The target is the bacterial sporulation initiation inhibitor protein Soj.

Target sequence: MPRIAVSSFKGGTAKTSTSLHLGAALAKFHQQKVLLIDFDAQANLTAGLGYDPDAQDSIASVLQGTKDIHEVILPSGIANLDLIPADTYLERVEVRGALAADRYSHERLKQTLNLLQYDTIIIDTPPSLCWLTESALIAADYSLVCVSPEFYSIKGLQRLSEFMQSIADRHSLQVLGVALSFWNPRGKSNQAFLEIIESTFPGKMLQTKVRRDISVSEASIFGKPLFEIAPKSRASEDYISLTKELLTRM

Starting minibinder sequence: GDEELIEFLEEALKKVDAMSDSEAQQMERFIRRQYRKRMAENGSINKKLYDAMVALMAELEFKLQ

Every structure and every effect on binding described here is a computational prediction, not a measurement.

## Variant 1: R29K

Replacing R29 with lysine in the binder's second helix leaves predicted binding essentially unchanged. The arginine rests against target P53, whereas the lysine finds no lasting partner, and binder Q65 also loses its contacts with target A14 and S17. In this design those contacts appear dispensable, at least while position 29 stays long and positively charged. The starting sequence remains the current lead.

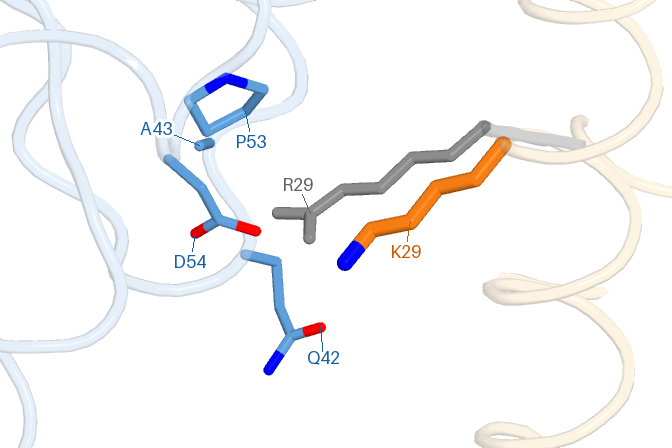
R29K near target Q42, A43, P53 and D54, with the old side chain in gray, the new one in orange and target residues in blue. Only one of the repeated predictions is pictured each time, with dashes for its possible hydrogen bonds; the discussion ignores those that don't recur across predictions.

## Variant 2: Y50D

Y50D, in the third helix, scores far below the current lead. The tyrosine hydrogen-bonds to target E218 and lies against both E218 and F222; with aspartate, the binder cannot be placed reliably on the target. Removing the aromatic ring and bringing a negative charge toward a glutamate probably both contribute. Y50 is retained.

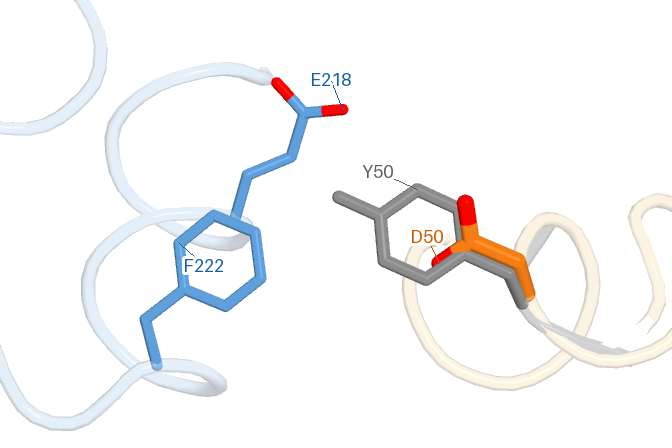
Y50D beside target E218 and F222, with the variant laid onto the earlier design's pose.

## Variant 3: R32Q

The second-helix substitution R32Q is predicted to strengthen binding. Glutamine preserves the arginine's hydrogen bonds to the side chain and backbone of target S220. It gives up the contact with target A47, which binder R29 takes over, while binder Q65 loses its bond to target S17. A smaller, neutral amide evidently satisfies S220 and may leave more room for R29. This variant becomes the current lead.

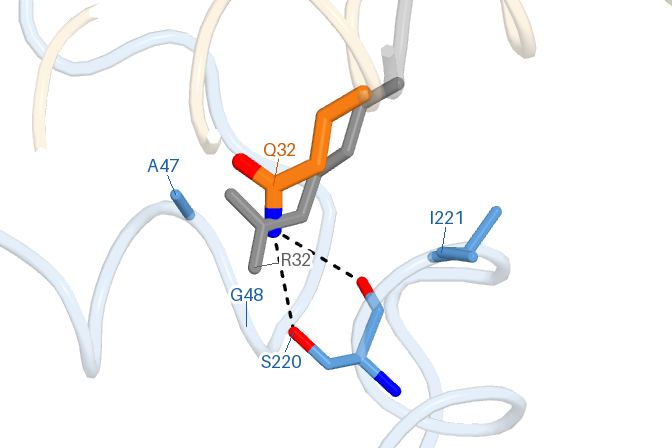
R32Q among target A47, G48, S220 and I221.

## Variant 4: M53I

With M53I in the third helix, the design scores far below the current lead. The methionine only grazes target I221, yet the variant has no dependable bound arrangement. So light a contact does not explain the loss. Isoleucine branches close to the backbone and might disturb the packing of the binder's own helices, but this is conjecture. The methionine stays.

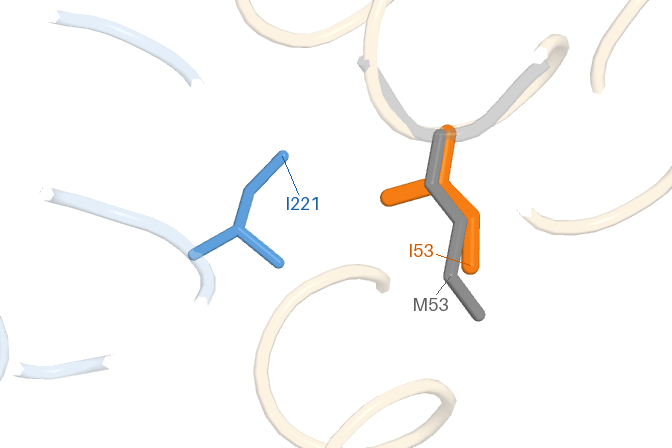
M53I next to target I221.

## Variant 5: Q25N

Shortening Q25 to asparagine in the second helix yields a variant that scores above the current lead. The glutamine leans on target Q42 without hydrogen-bonding to it in that design; asparagine maintains the contact and adds a hydrogen bond. One fewer methylene seems to position the amide better for its partner. Q25N joins R32Q in the current lead.

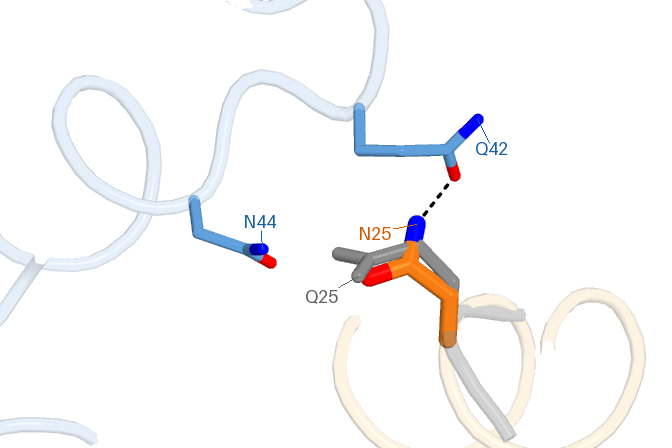
Q25N with target Q42 and N44.

## Variant 6: R29S

R29S is predicted to weaken binding severely. By this stage the binder's arginine hydrogen-bonds to target N44 and sits against A47, and with serine the model settles on no trustworthy complex. Serine is probably too short to reach either residue. The earlier tolerance of lysine is compatible with a need for length or positive charge, although that test used a different background. R29 is kept.

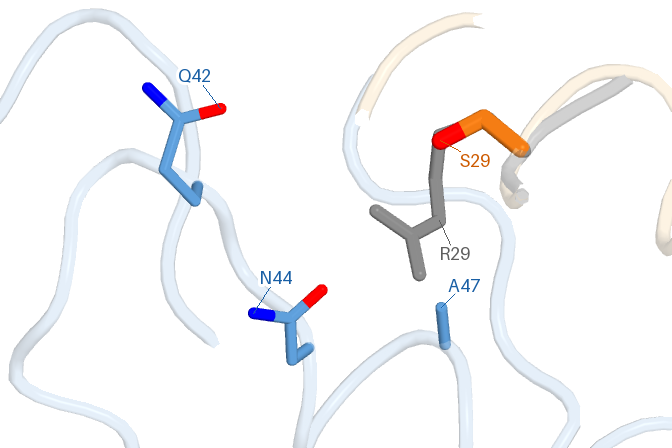
R29S near target Q42, N44 and A47, with the variant superimposed on the earlier design's pose.

## Variant 7: R36Q

Glutamine in place of R36, farther along the second helix, scores below the current lead. The arginine donates hydrogen bonds to the backbone of target A47, S220 and I221 and contacts G50, bridging two separate stretches of the target. Glutamine bonds only to the backbone of F222. Binder Q32 and A58 also lose bonds to target S220 and R212, and new contacts from binder R29 and Q65 do not compensate. An amide apparently cannot match the reach and multiple donors of the guanidinium group, so R36 remains.

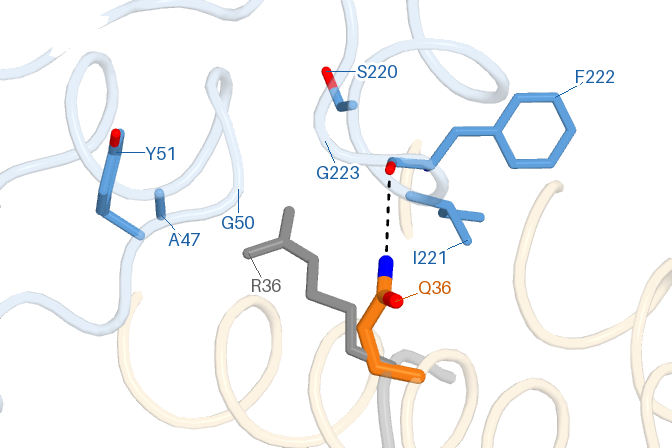
R36Q amid target A47, G50, Y51, S220, I221, F222 and G223.

## Variant 8: R33N

R33N, also in the second helix, scores level with the current lead. The arginine forms salt bridges with target D52 and D54, and asparagine holds no persistent contact in their place. These ion pairs seem to contribute little, perhaps because water competes for the charged groups. The substitution is not adopted.

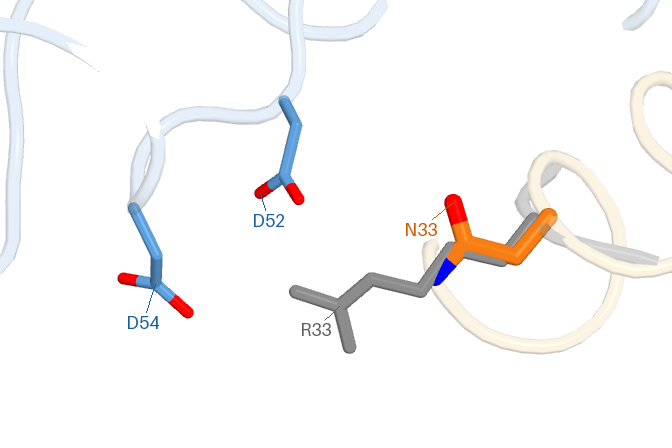
R33N near target D52 and D54.

## Variant 9: E59D

Predicted binding is about the same after E59D in the third helix. Aspartate retains the glutamate's salt bridge with target R212, although the backbone of binder A58 loses its hydrogen bond to that arginine. The flexible R212 side chain can presumably accommodate either acid. The current lead keeps E59.

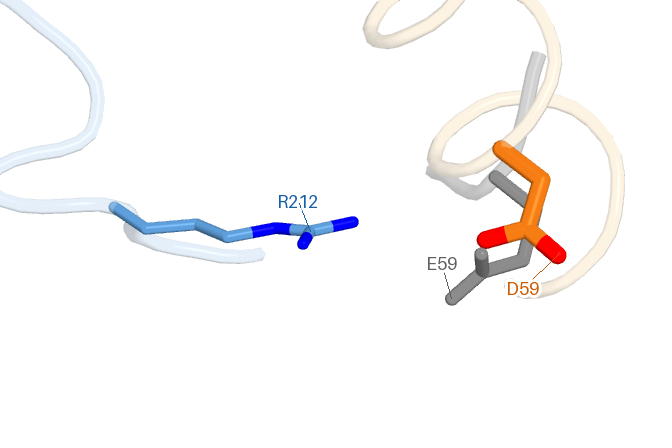
E59D opposite target R212.

## Variant 10: Q32F

Introducing phenylalanine at Q32 is predicted to weaken binding drastically. In the current lead, the glutamine contacts target A47 and hydrogen-bonds to both the side chain and backbone of S220; the variant yields no credible binding geometry. Arginine and glutamine are both flexible hydrogen-bond donors, whereas a rigid phenyl ring cannot supply those bonds and may crowd the site. Q32 is preserved.

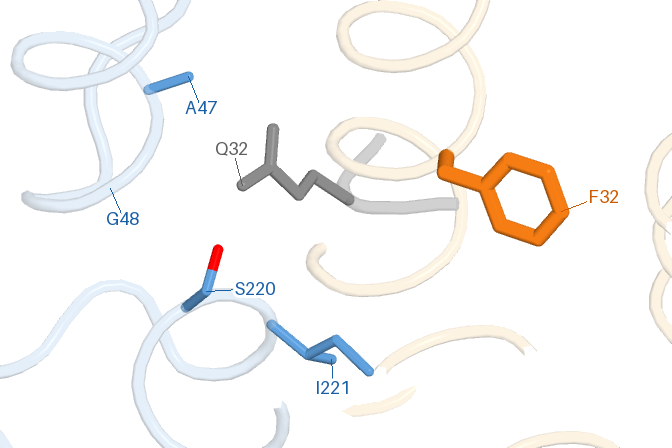
Q32F among target A47, G48, S220 and I221, with the variant overlaid on the earlier design's pose.

## Variant 11: E61Q

The third-helix substitution E61Q scores above the current lead. Both residues hydrogen-bond to target S217 and S220 and lie against S217, and the one addition is a distant bond from binder N25 to the backbone of target Q42. The local contacts therefore do not account for the gain. Plausibly, a neutral amide is less costly to withdraw from water than a carboxylate with no salt-bridge partner. E61Q is carried forward with Q25N and R32Q.

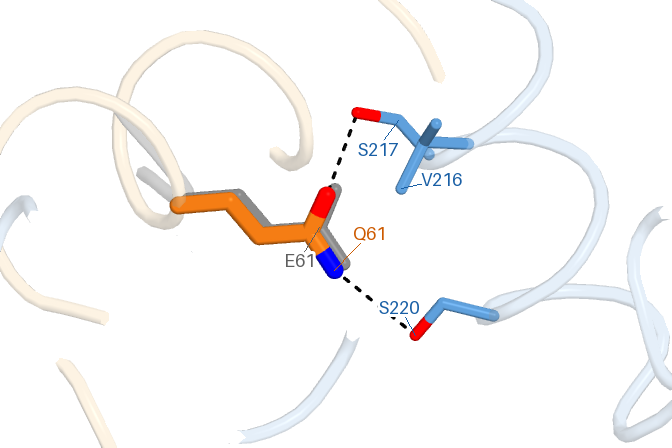
E61Q beside target V216, S217 and S220.

## Variant 12: E28K

Reversing the charge in the second helix with E28K is predicted to weaken binding. The glutamate merely brushes target N44, and lysine forms a hydrogen bond with it. However, binder Q65 loses its contact with N44 and its backbone bond to target K15, and binder N25 loses its bond to the backbone of target Q42. The lysine may be displacing established interactions around N44. E28 is left in place.

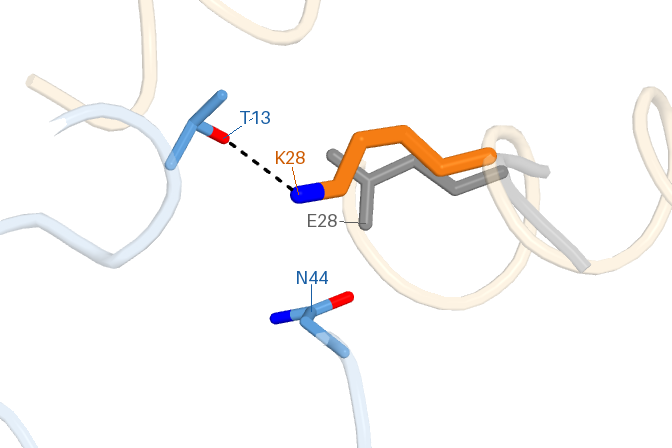
E28K near target T13 and N44.

## Variant 13: A58L

A58L enlarges a third-helix side chain and scores below the current lead. Alanine sits at the edge of contact with target R212, I214 and S217, while leucine presses against S217. No lost interaction explains the decline, but the extra bulk may fit poorly beside a serine already engaged by binder M57 and Q61. The alanine is retained.

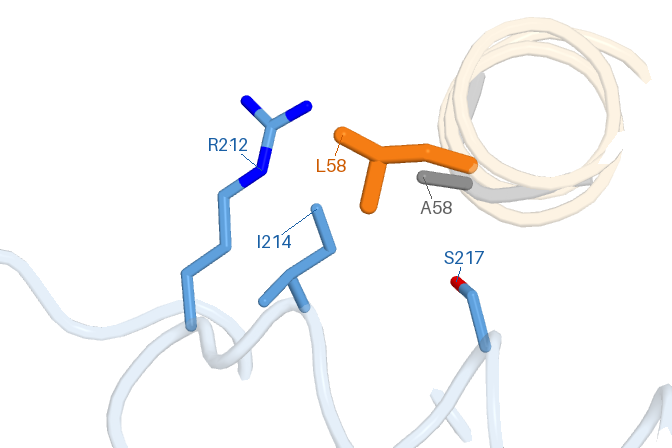
A58L facing target R212, I214 and S217.

## Variant 14: R36E

With R36E, the design falls to a score far below the current lead. Glutamate keeps none of the arginine's contacts with target A47, G50, S220 and I221. The binder also shifts: its N25 leaves target Q42 for A47, and its D21 moves in beside target Q42 and N44. A carboxylate cannot donate hydrogen bonds to backbone carbonyls and should be repelled by them, which would explain why it fares worse than glutamine. The current lead is unchanged.

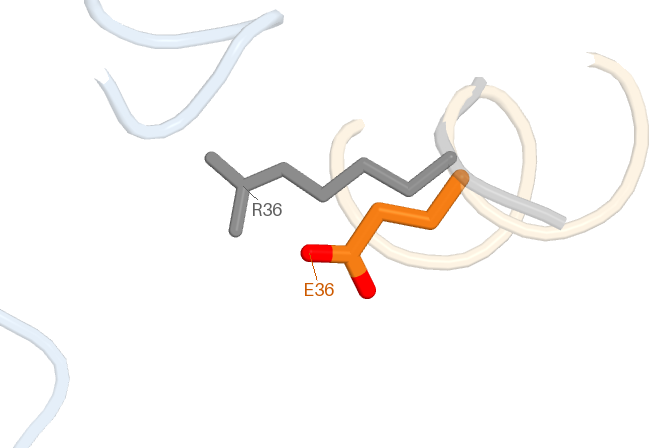
R36E with the old binder laid onto the new pose, where no target residue is close enough to be drawn.

## Variant 15: Q65K

At the binder's C-terminus, Q65K is predicted to weaken binding. Lysine, like glutamine, touches and hydrogen-bonds to target N44, but the residue's backbone bonds move from target A14 and K15 to G12 and T13. This altered seating in the target's glycine-rich loop may be less favorable, although the contacts alone do not establish why. Q65 stays.

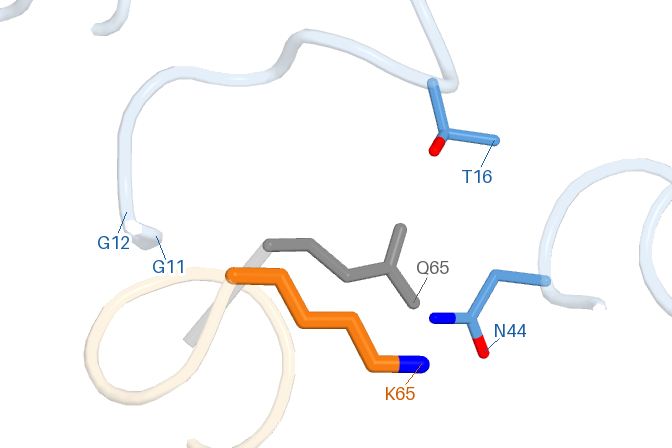
Q65K with target G11, G12, T16 and N44.

## Variant 16: R29N

R29N scores far below the current lead. The arginine now hydrogen-bonds to target N44 and the backbone of Q42 and lies along A47 and P53, whereas asparagine only skims A47. Binder N25 and Q65 each lose a contact with target N44 as well, and new backbone-directed bonds from binder Q32 and Q65 do not make up the difference. As with serine, a short neutral side chain seems unable to span this surface. The substitution is discarded.

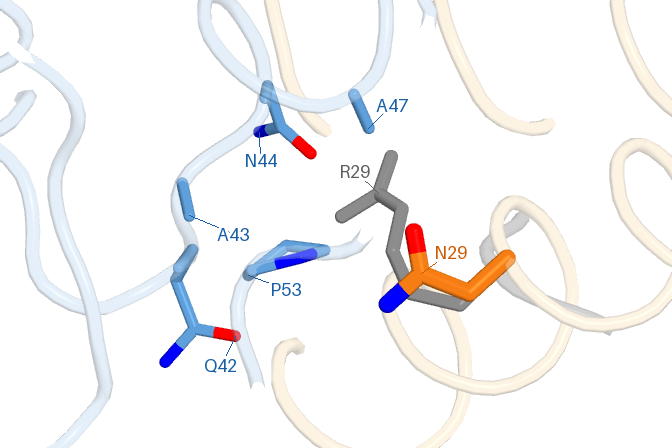
R29N near target Q42, A43, N44, A47 and P53.

## The final design and what Soj favors

The best design combines Q25N, R32Q and E61Q. It scores far above the starting sequence, and its interface is predicted with confidence.

Final sequence: GDEELIEFLEEALKKVDAMSDSEANQMERFIQRQYRKRMAENGSINKKLYDAMVALMAELQFKLQ

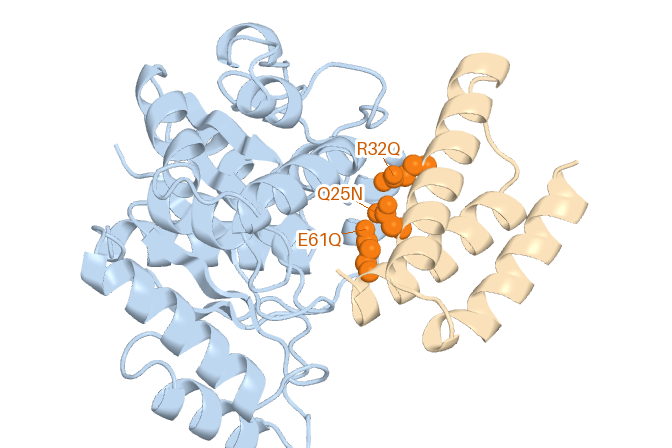
The final complex, with the target in pale blue, the binder in pale orange and side chains that differ from the start as orange spheres.

The predictions favor neutral amides at three polar sites: binder N25 against target Q42 and N44, binder Q32 against target S220, and binder Q61 against target S217 and S220. They also favor long, positively charged side chains at binder positions 29 and 36. R29 spans target Q42, N44, A47 and P53, while R36 links backbone groups on separate target segments.

Binder Y50 supplies a ring and a hydrogen bond at target E218 and F222. Nearby, binder I31, Y35, V54 and M57 cover target I221, and binder F62 meets target E150, F151, F182 and R212, although these five positions are untested. Methionine is preferred to isoleucine at 53, alanine to leucine at 58, and glutamine to lysine at 65. Either acid serves at 59, and the salt bridges from 33 appear optional.

The predictions argue against short side chains at 29, an aromatic ring at 32, acids at 36 or 50, and lysine at 28. An added contact is no guarantee of improvement: against this target, the modelled gains come from polar residues of suitable length and charge that leave their neighbors' interactions largely intact.